# A minibinder on the surface of AFR070Wp

The surface this binder covers on AFR070Wp, a protein from Eremothecium, combines one side of a helix with neighbouring loops and strands. The binder is a 74-residue helical miniprotein. Every structure here is modelled, and each change in binding is a prediction rather than a measurement.

Target sequence: MTDTRDRAPFPYGIKSFDFHTYIPLADPAPALRFRDAVCSEFQDALRSGAANAYEPHMGSIGPHVEAGLGMFEFDVCDADVFTRMLHFFQLNHGPLSVLIHPRTERGELWDHTEGALWLGAQVALDLGALADEAHL

Starting binder: MTEKEIEEVLAELEAEGYSESVLRVMRNVLEGIEAIPTDENFETVLRFFNLSDEDRADGMEIYRRVMAQLAAAR

This is the structural model for those sequences.
Amino acid sequence: MTDTRDRAPFPYGIKSFDFHTYIPLADPAPALRFRDAVCSEFQDALRSGAANAYEPHMGSIGPHVEAGLGMFEFDVCDADVFTRMLHFFQLNHGPLSVLIHPRTERGELWDHTEGALWLGAQVALDLGALADEAHL
Amino acid sequence: MTEKEIEEVLAELEAEGYSESVLRVMRNVLEGIEAIPTDENFETVLRFFNLSDEDRADGMEIYRRVMAQLAAAR
Repeated sequence: MTDTRDRAPFPYGIKSFDFHTYIPLADPAPALRFRDAVCSEFQDALRSGAANAYEPHMGSIGPHVEAGLGMFEFDVCDADVFTRMLHFFQLNHGPLSVLIHPRTERGELWDHTEGALWLGAQVALDLGALADEAHL
Repeated sequence: MTEKEIEEVLAELEAEGYSESVLRVMRNVLEGIEAIPTDENFETVLRFFNLSDEDRADGMEIYRRVMAQLAAAR
């Protein structure tokens, strides 16, 4: 059987969701252990490409510029996996801040503001970087 | 460390023959070097990157060298 990618689509034209977890650089191990726990829990989704894990950033990247924080990202391209991942994060993020946002045709600024969900304390984002990307 | 400072250090290390794997990971983790409070914390961070034991030891050697350079700049 050569068909390996049957995914549950998101409704309303949403393409995917990104989960950004911020890493307190003064004590980074708990956040990195949480990342490993997510990778373990979702290993089948990561193998199939229904979700993707990205290497942690131990500093600023893109709009994620808050001093003293790094960030790691997962994205999710399957609606059933999204439901599972959302609940896993809700139950297990502890004191960590998490930005969960859709990827939509409305653009990066909307996705990170009006369309965003937060677990824990909100983290300031460089919105100018998002507006510049949209303009470009 | 600034992106420029990191790139200058990595250029020197590349000329010394460190592996591409080590250089790639250190480009990332050196950005946090001033915020991460101890050698033990930094070593713990490196264990979360996909490095061989030899490359991780090289990473700690680089870290200590950079820390010595930063201390000497005062």

Each mutant is made from, and compared with, the current lead, which at first is the starting binder. Residues belong to the binder unless marked as the target's.

## Helix 3 and its neighbours

What happens when V29->I in helix 2 is paired with V45->I in helix 3?

Result: The mutant is predicted to bind far more weakly. Both valines touch target M58, and V45 also meets target P28 and L32. With the isoleucines, no reliable pose emerges. Crowding is plausible, but neither edit can be singled out.

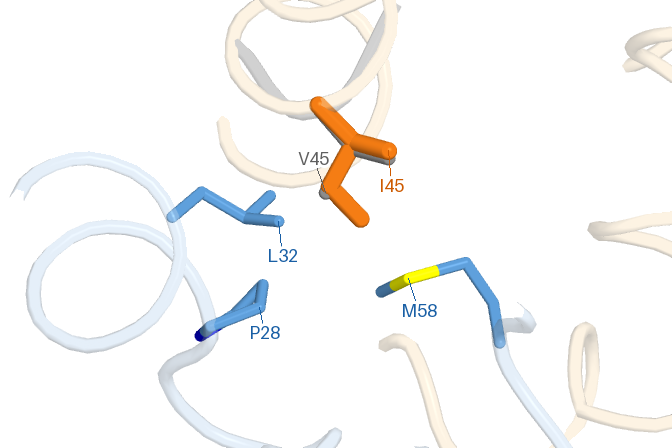
V45->I beside target P28, L32 and M58, with the old side chain gray, the new one orange and target residues blue. In every panel, a dashed line is a polar contact in that particular model; the text follows the consensus of the predictions, so the two can differ.

How does F49->L fare, in the loop after helix 3?

Result: Predicted binding is weaker. The phenylalanine lies against target E55, P56 and M58, whereas the leucine mutant cannot be placed confidently. A broad ring probably covers this patch better than a smaller, branched group.

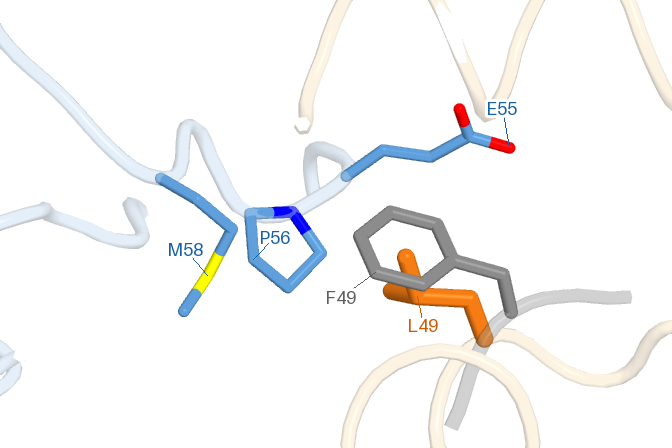
F49->L with target E55, P56 and M58.

What about T44->I with V45->A, both in helix 3?

Result: The calculation strongly disfavors the pair. T44 only grazes target A29, while V45 sits among target P28, L32 and M58. Alanine might leave a cavity there, but the mutant's pose is too uncertain to tell.

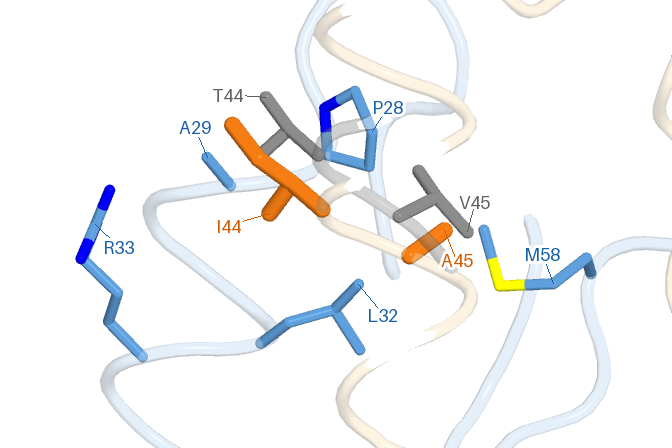
V45->A and T44->I near target P28, A29, L32 and M58.

## Helix 2 and the loops

What does the loop edit A35->K do?

Result: It is computed to be unfavorable. Lysine touches target L25 as alanine did, but neighbouring I36 loses its contact with that leucine. The long, charged side chain may disturb a nonpolar fit.

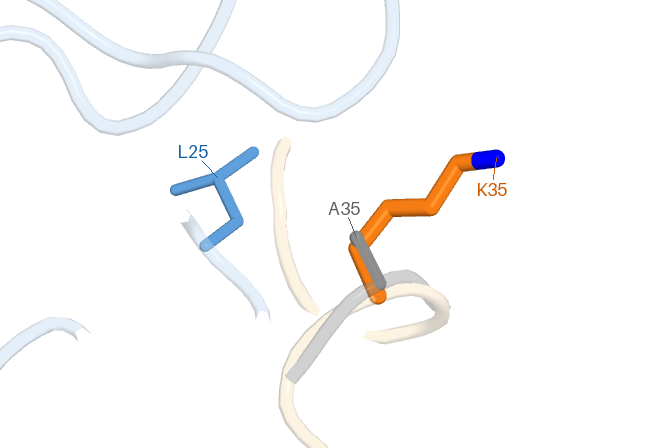
A35->K beside target L25.

How does binding respond to R24->A in helix 2?

Result: The mutant is predicted to bind more weakly. Arginine forms a salt bridge with target E55, while alanine makes no lasting contact. Losing that charge pair is the likely cost.

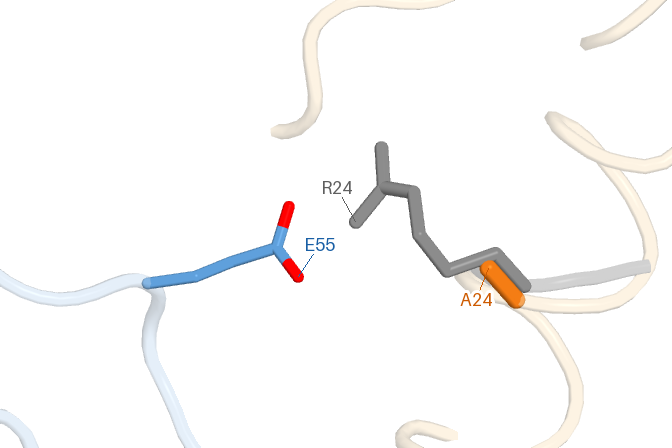
R24->A with target E55.

What follows from N28->M in helix 2 together with A35->I?

Result: This mutant is far inferior by the score and has no dependable pose. N28 hydrogen-bonds to the backbone of target P56 and M58, which a methionine side chain cannot replicate. Extra bulk at 35, against target L25, could also contribute.

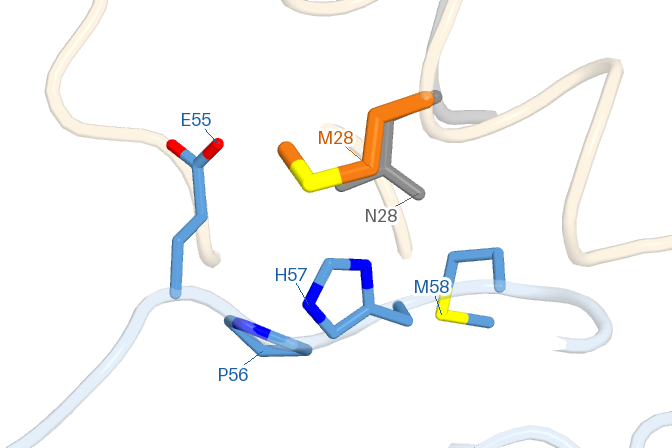
N28->M, laid onto the earlier design's pose, with target E55, P56, H57 and M58.

And the two loop edits P37->D and F49->D?

Result: Predicted binding is much weaker, and the placement becomes uncertain. P37 rests on target A26, and F49 on target E55, P56 and M58. Aspartate at 49 would trade a nonpolar ring for a negative charge near a glutamate, though its share of the loss is unknown.

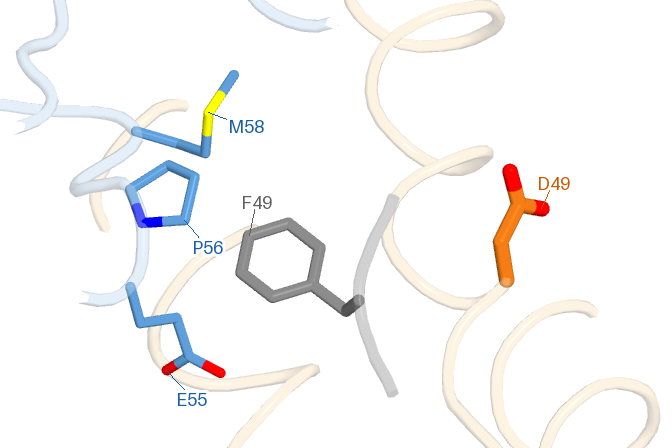
F49->D, laid onto the earlier design's pose, with target E55, P56 and M58.

## Along the target's helix

What comes of P37->K combined with F48->Y in helix 3?

Result: The calculation favors this mutant, which becomes the current lead. F48 lay against target L32, R33 and D36. Tyrosine still touches target L32 and D36, and adds hydrogen bonds to D36 and the L32 backbone. K37 gives up proline's contact with target A26, and V45 leaves target L32. However, N41 now bonds to the target A26 backbone and touches target P28, while T44 settles on target A29. The new hydrogen bonds may explain the gain, but the two edits share the credit.

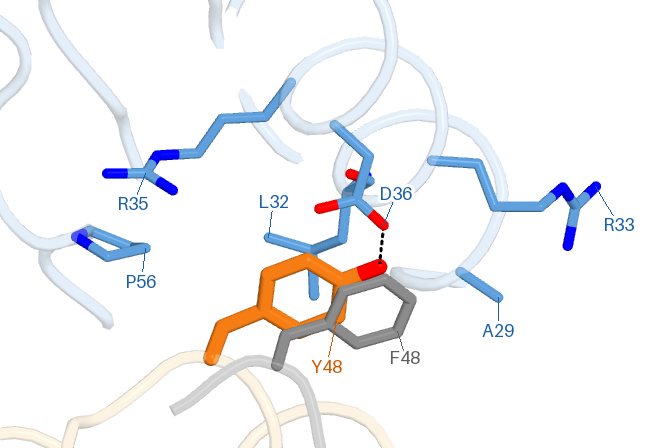
F48->Y with target A29, L32, R33, R35, D36 and P56.

How does T44->S compare?

Result: It is computed to be highly unfavorable. Threonine rests on target A29, which serine scarcely reaches, and F49 loses target M58. The missing methyl group seems to help seat the helix.

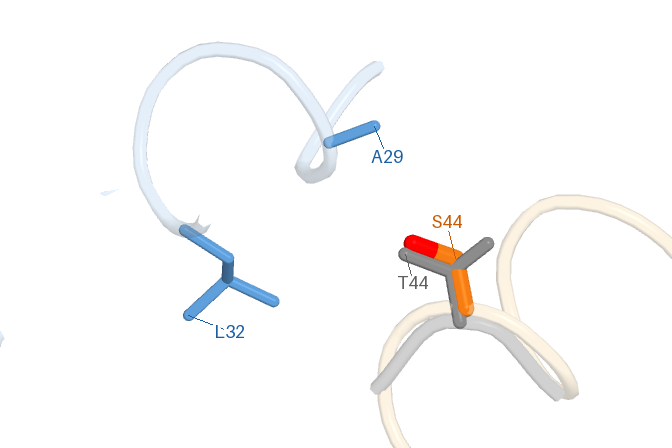
T44->S beside target A29 and L32.

## Around the target's E55 and M58

What is the effect of R24->Y?

Result: The mutant is predicted to bind much more weakly. The salt bridge to target E55 becomes a hydrogen bond. A35 gains a backbone bond to target A26, and K37 touches that residue too, but these apparently cannot replace the charge pair.

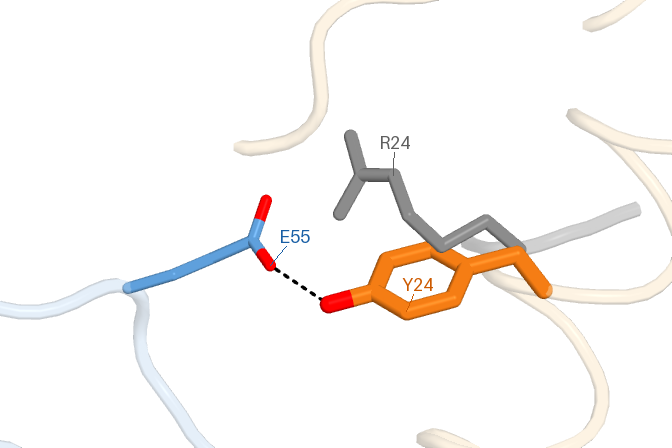
R24->Y with target E55.

What if V29->F accompanies the loop edit E31->N?

Result: Predicted binding is far weaker. F29 still meets target M58, and N31 keeps the contact with target G59 while bonding to the target S60 backbone. N28 gains contacts with target H57, and A35 with target A26. Yet G32 loses its backbone hydrogen bond to target M58, perhaps because the larger ring displaces the loop.

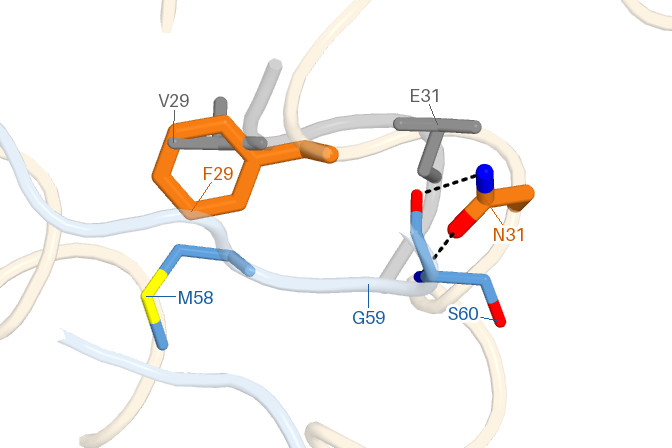
E31->N and V29->F with target M58, G59 and S60.

How do V45->F and Y48->R fare together?

Result: The pair is heavily disfavored by the calculation and yields no trustworthy pose. V45 contacts target P28 and M58, while Y48 bonds to target L32 and D36. A ring may not fit at 45, and arginine would bring positive charge near target R35; either could be responsible.

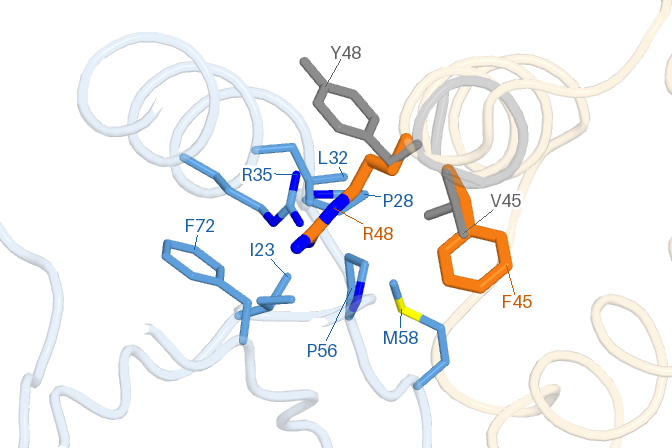
Y48->R and V45->F, laid onto the earlier design's pose, with target P28, L32, R35 and M58.

What about R24->K with V29->F?

Result: The mutant is far inferior by the score. Although positive, lysine holds no steady contact with target E55. F29 stays on target M58, but the G32 bond to that residue disappears again, as do the I36 contact with target L25 and the Y48 bond to target L32. New contacts from N28 and E31 to the target's H57–S60 stretch apparently do not compensate.

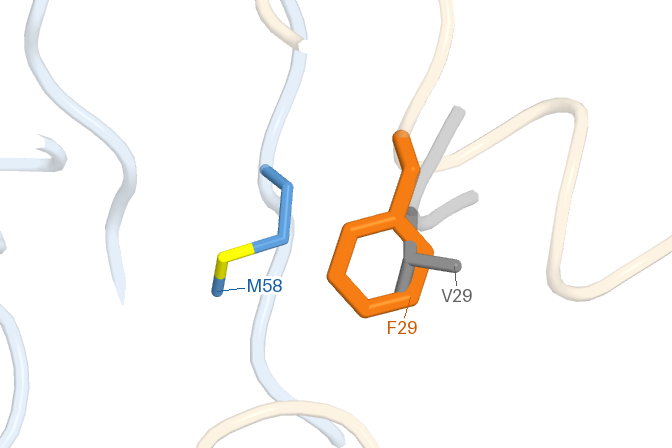
V29->F beside target M58.

## The faces of helices 2 and 3

What does T44->I do alone?

Result: The mutant is predicted to bind more tightly and becomes the current lead. Isoleucine contacts target A29 just as threonine did, so the contacts alone do not explain the gain. With serine's result, it suggests that this spot prefers more nonpolar surface. It also points to V45->A as the problem in the earlier pair, although that was made on a different lead.

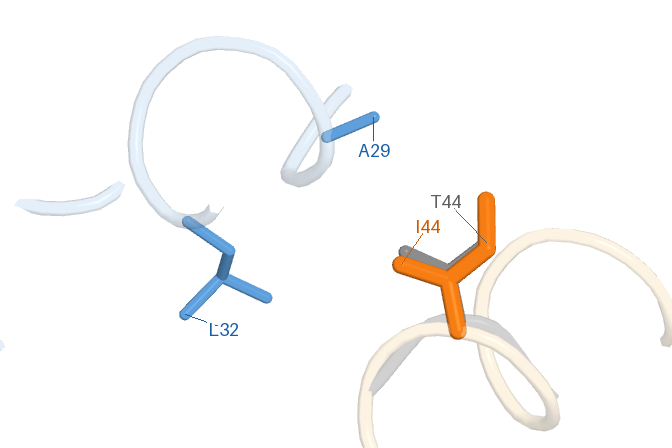
T44->I beside target A29 and L32.

What happens with V45->M and Y48->V?

Result: The combination is computed to be very unfavorable. Methionine keeps target P28 and M58 and adds target L25. Valine touches target R35 and P56 but abandons tyrosine's contacts with target L32 and D36. E31 and G32 also lose their bonds to the backbone of target S60 and M58, suggesting a shift in the binder's seating.

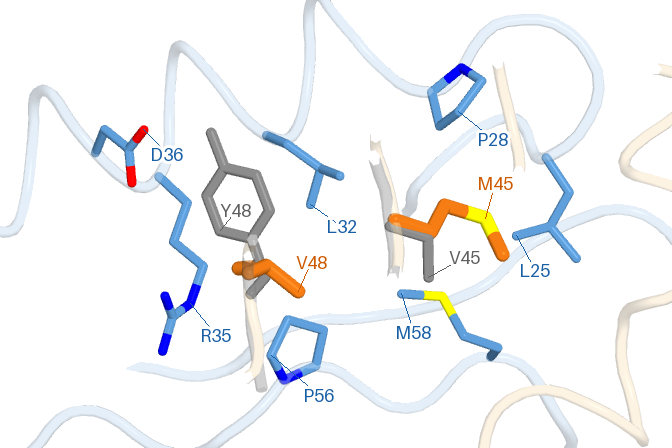
Y48->V and V45->M with target L25, P28, L32, R35, D36, P56 and M58.

How does V29->I behave by itself?

Result: Predicted binding is much weaker. Isoleucine still touches target M58, and E31 gains contacts with target S60, but G32 loses its bond to target M58 and F49 leaves target P56. As in the mutants carrying F29, extra bulk seems to push the backbones apart.

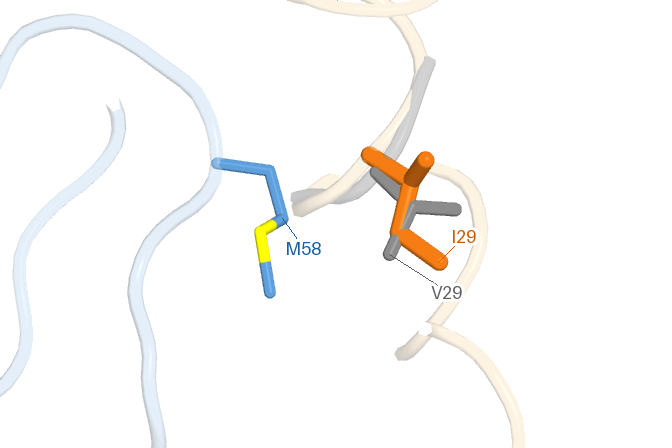
V29->I beside target M58.

What comes of the loop edit G32->N with Y48->M?

Result: This mutant is superior by the score and becomes the current lead. N32 still hydrogen-bonds to the target M58 backbone and adds contact with target L25. Methionine gives up tyrosine's hydrogen bonds but nestles among target I23, L32, R35, M58 and F72, with its backbone bonding to R35. A flexible, nonpolar chain plausibly suits this largely hydrophobic pocket. N28, E31 and K37 also gain contacts with target G59, S60 and A26, respectively. Neither edit is tested alone.

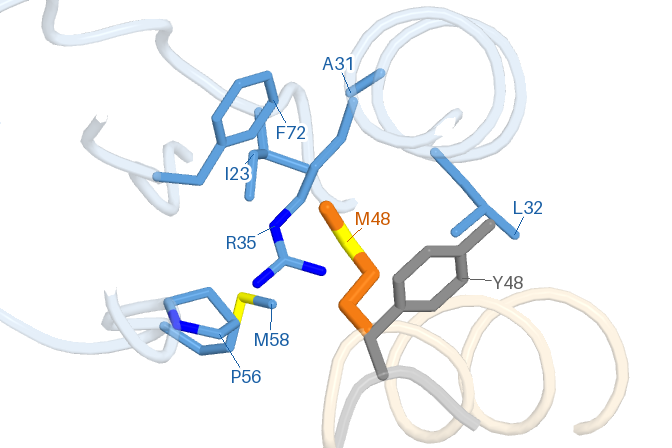
Y48->M among target I23, A31, L32, R35, P56, M58 and F72.

## The whole interface

That mutant is the best overall. It carries G32->N, P37->K, T44->I and F48->M (by way of tyrosine), and is predicted to bind far more tightly than the start, with a confidently modelled interface.

Final binder: MTEKEIEEVLAELEAEGYSESVLRVMRNVLENIEAIKTDENFEIVLRMFNLSDEDRADGMEIYRRVMAQLAAAR

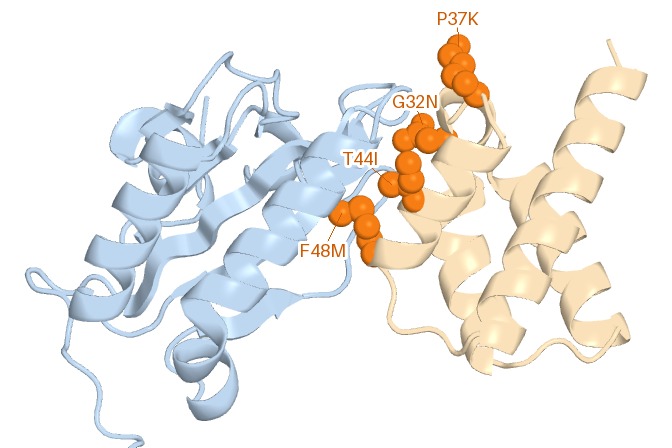
The final complex, with the target pale blue, the binder pale orange and side chains that differ from the start as orange spheres.

The predictions favor a nonpolar core around target M58 and the adjacent helix: valine at 29, phenylalanine at 49, and isoleucine at 44, which in the final model covers target P28, A29 and L32. Methionine at 48, tested together with N32, reaches the pocket lined by target I23 and F72. Valine also appears suited to 45, though it is only ever changed alongside another residue.

Around this core, the predictions favor arginine at 24 for the salt bridge to target E55, and alanine over lysine at 35 against target L25. The best design also has N28, E31 and N32 bonding to the backbone of the target's P56–S60 loop, and N41 to that of target A26. The changes to avoid, by these calculations, are extra bulk at 29, smaller side chains at 44 or 49, replacement of R24, and edits that cost position 32 its hydrogen bond to target M58.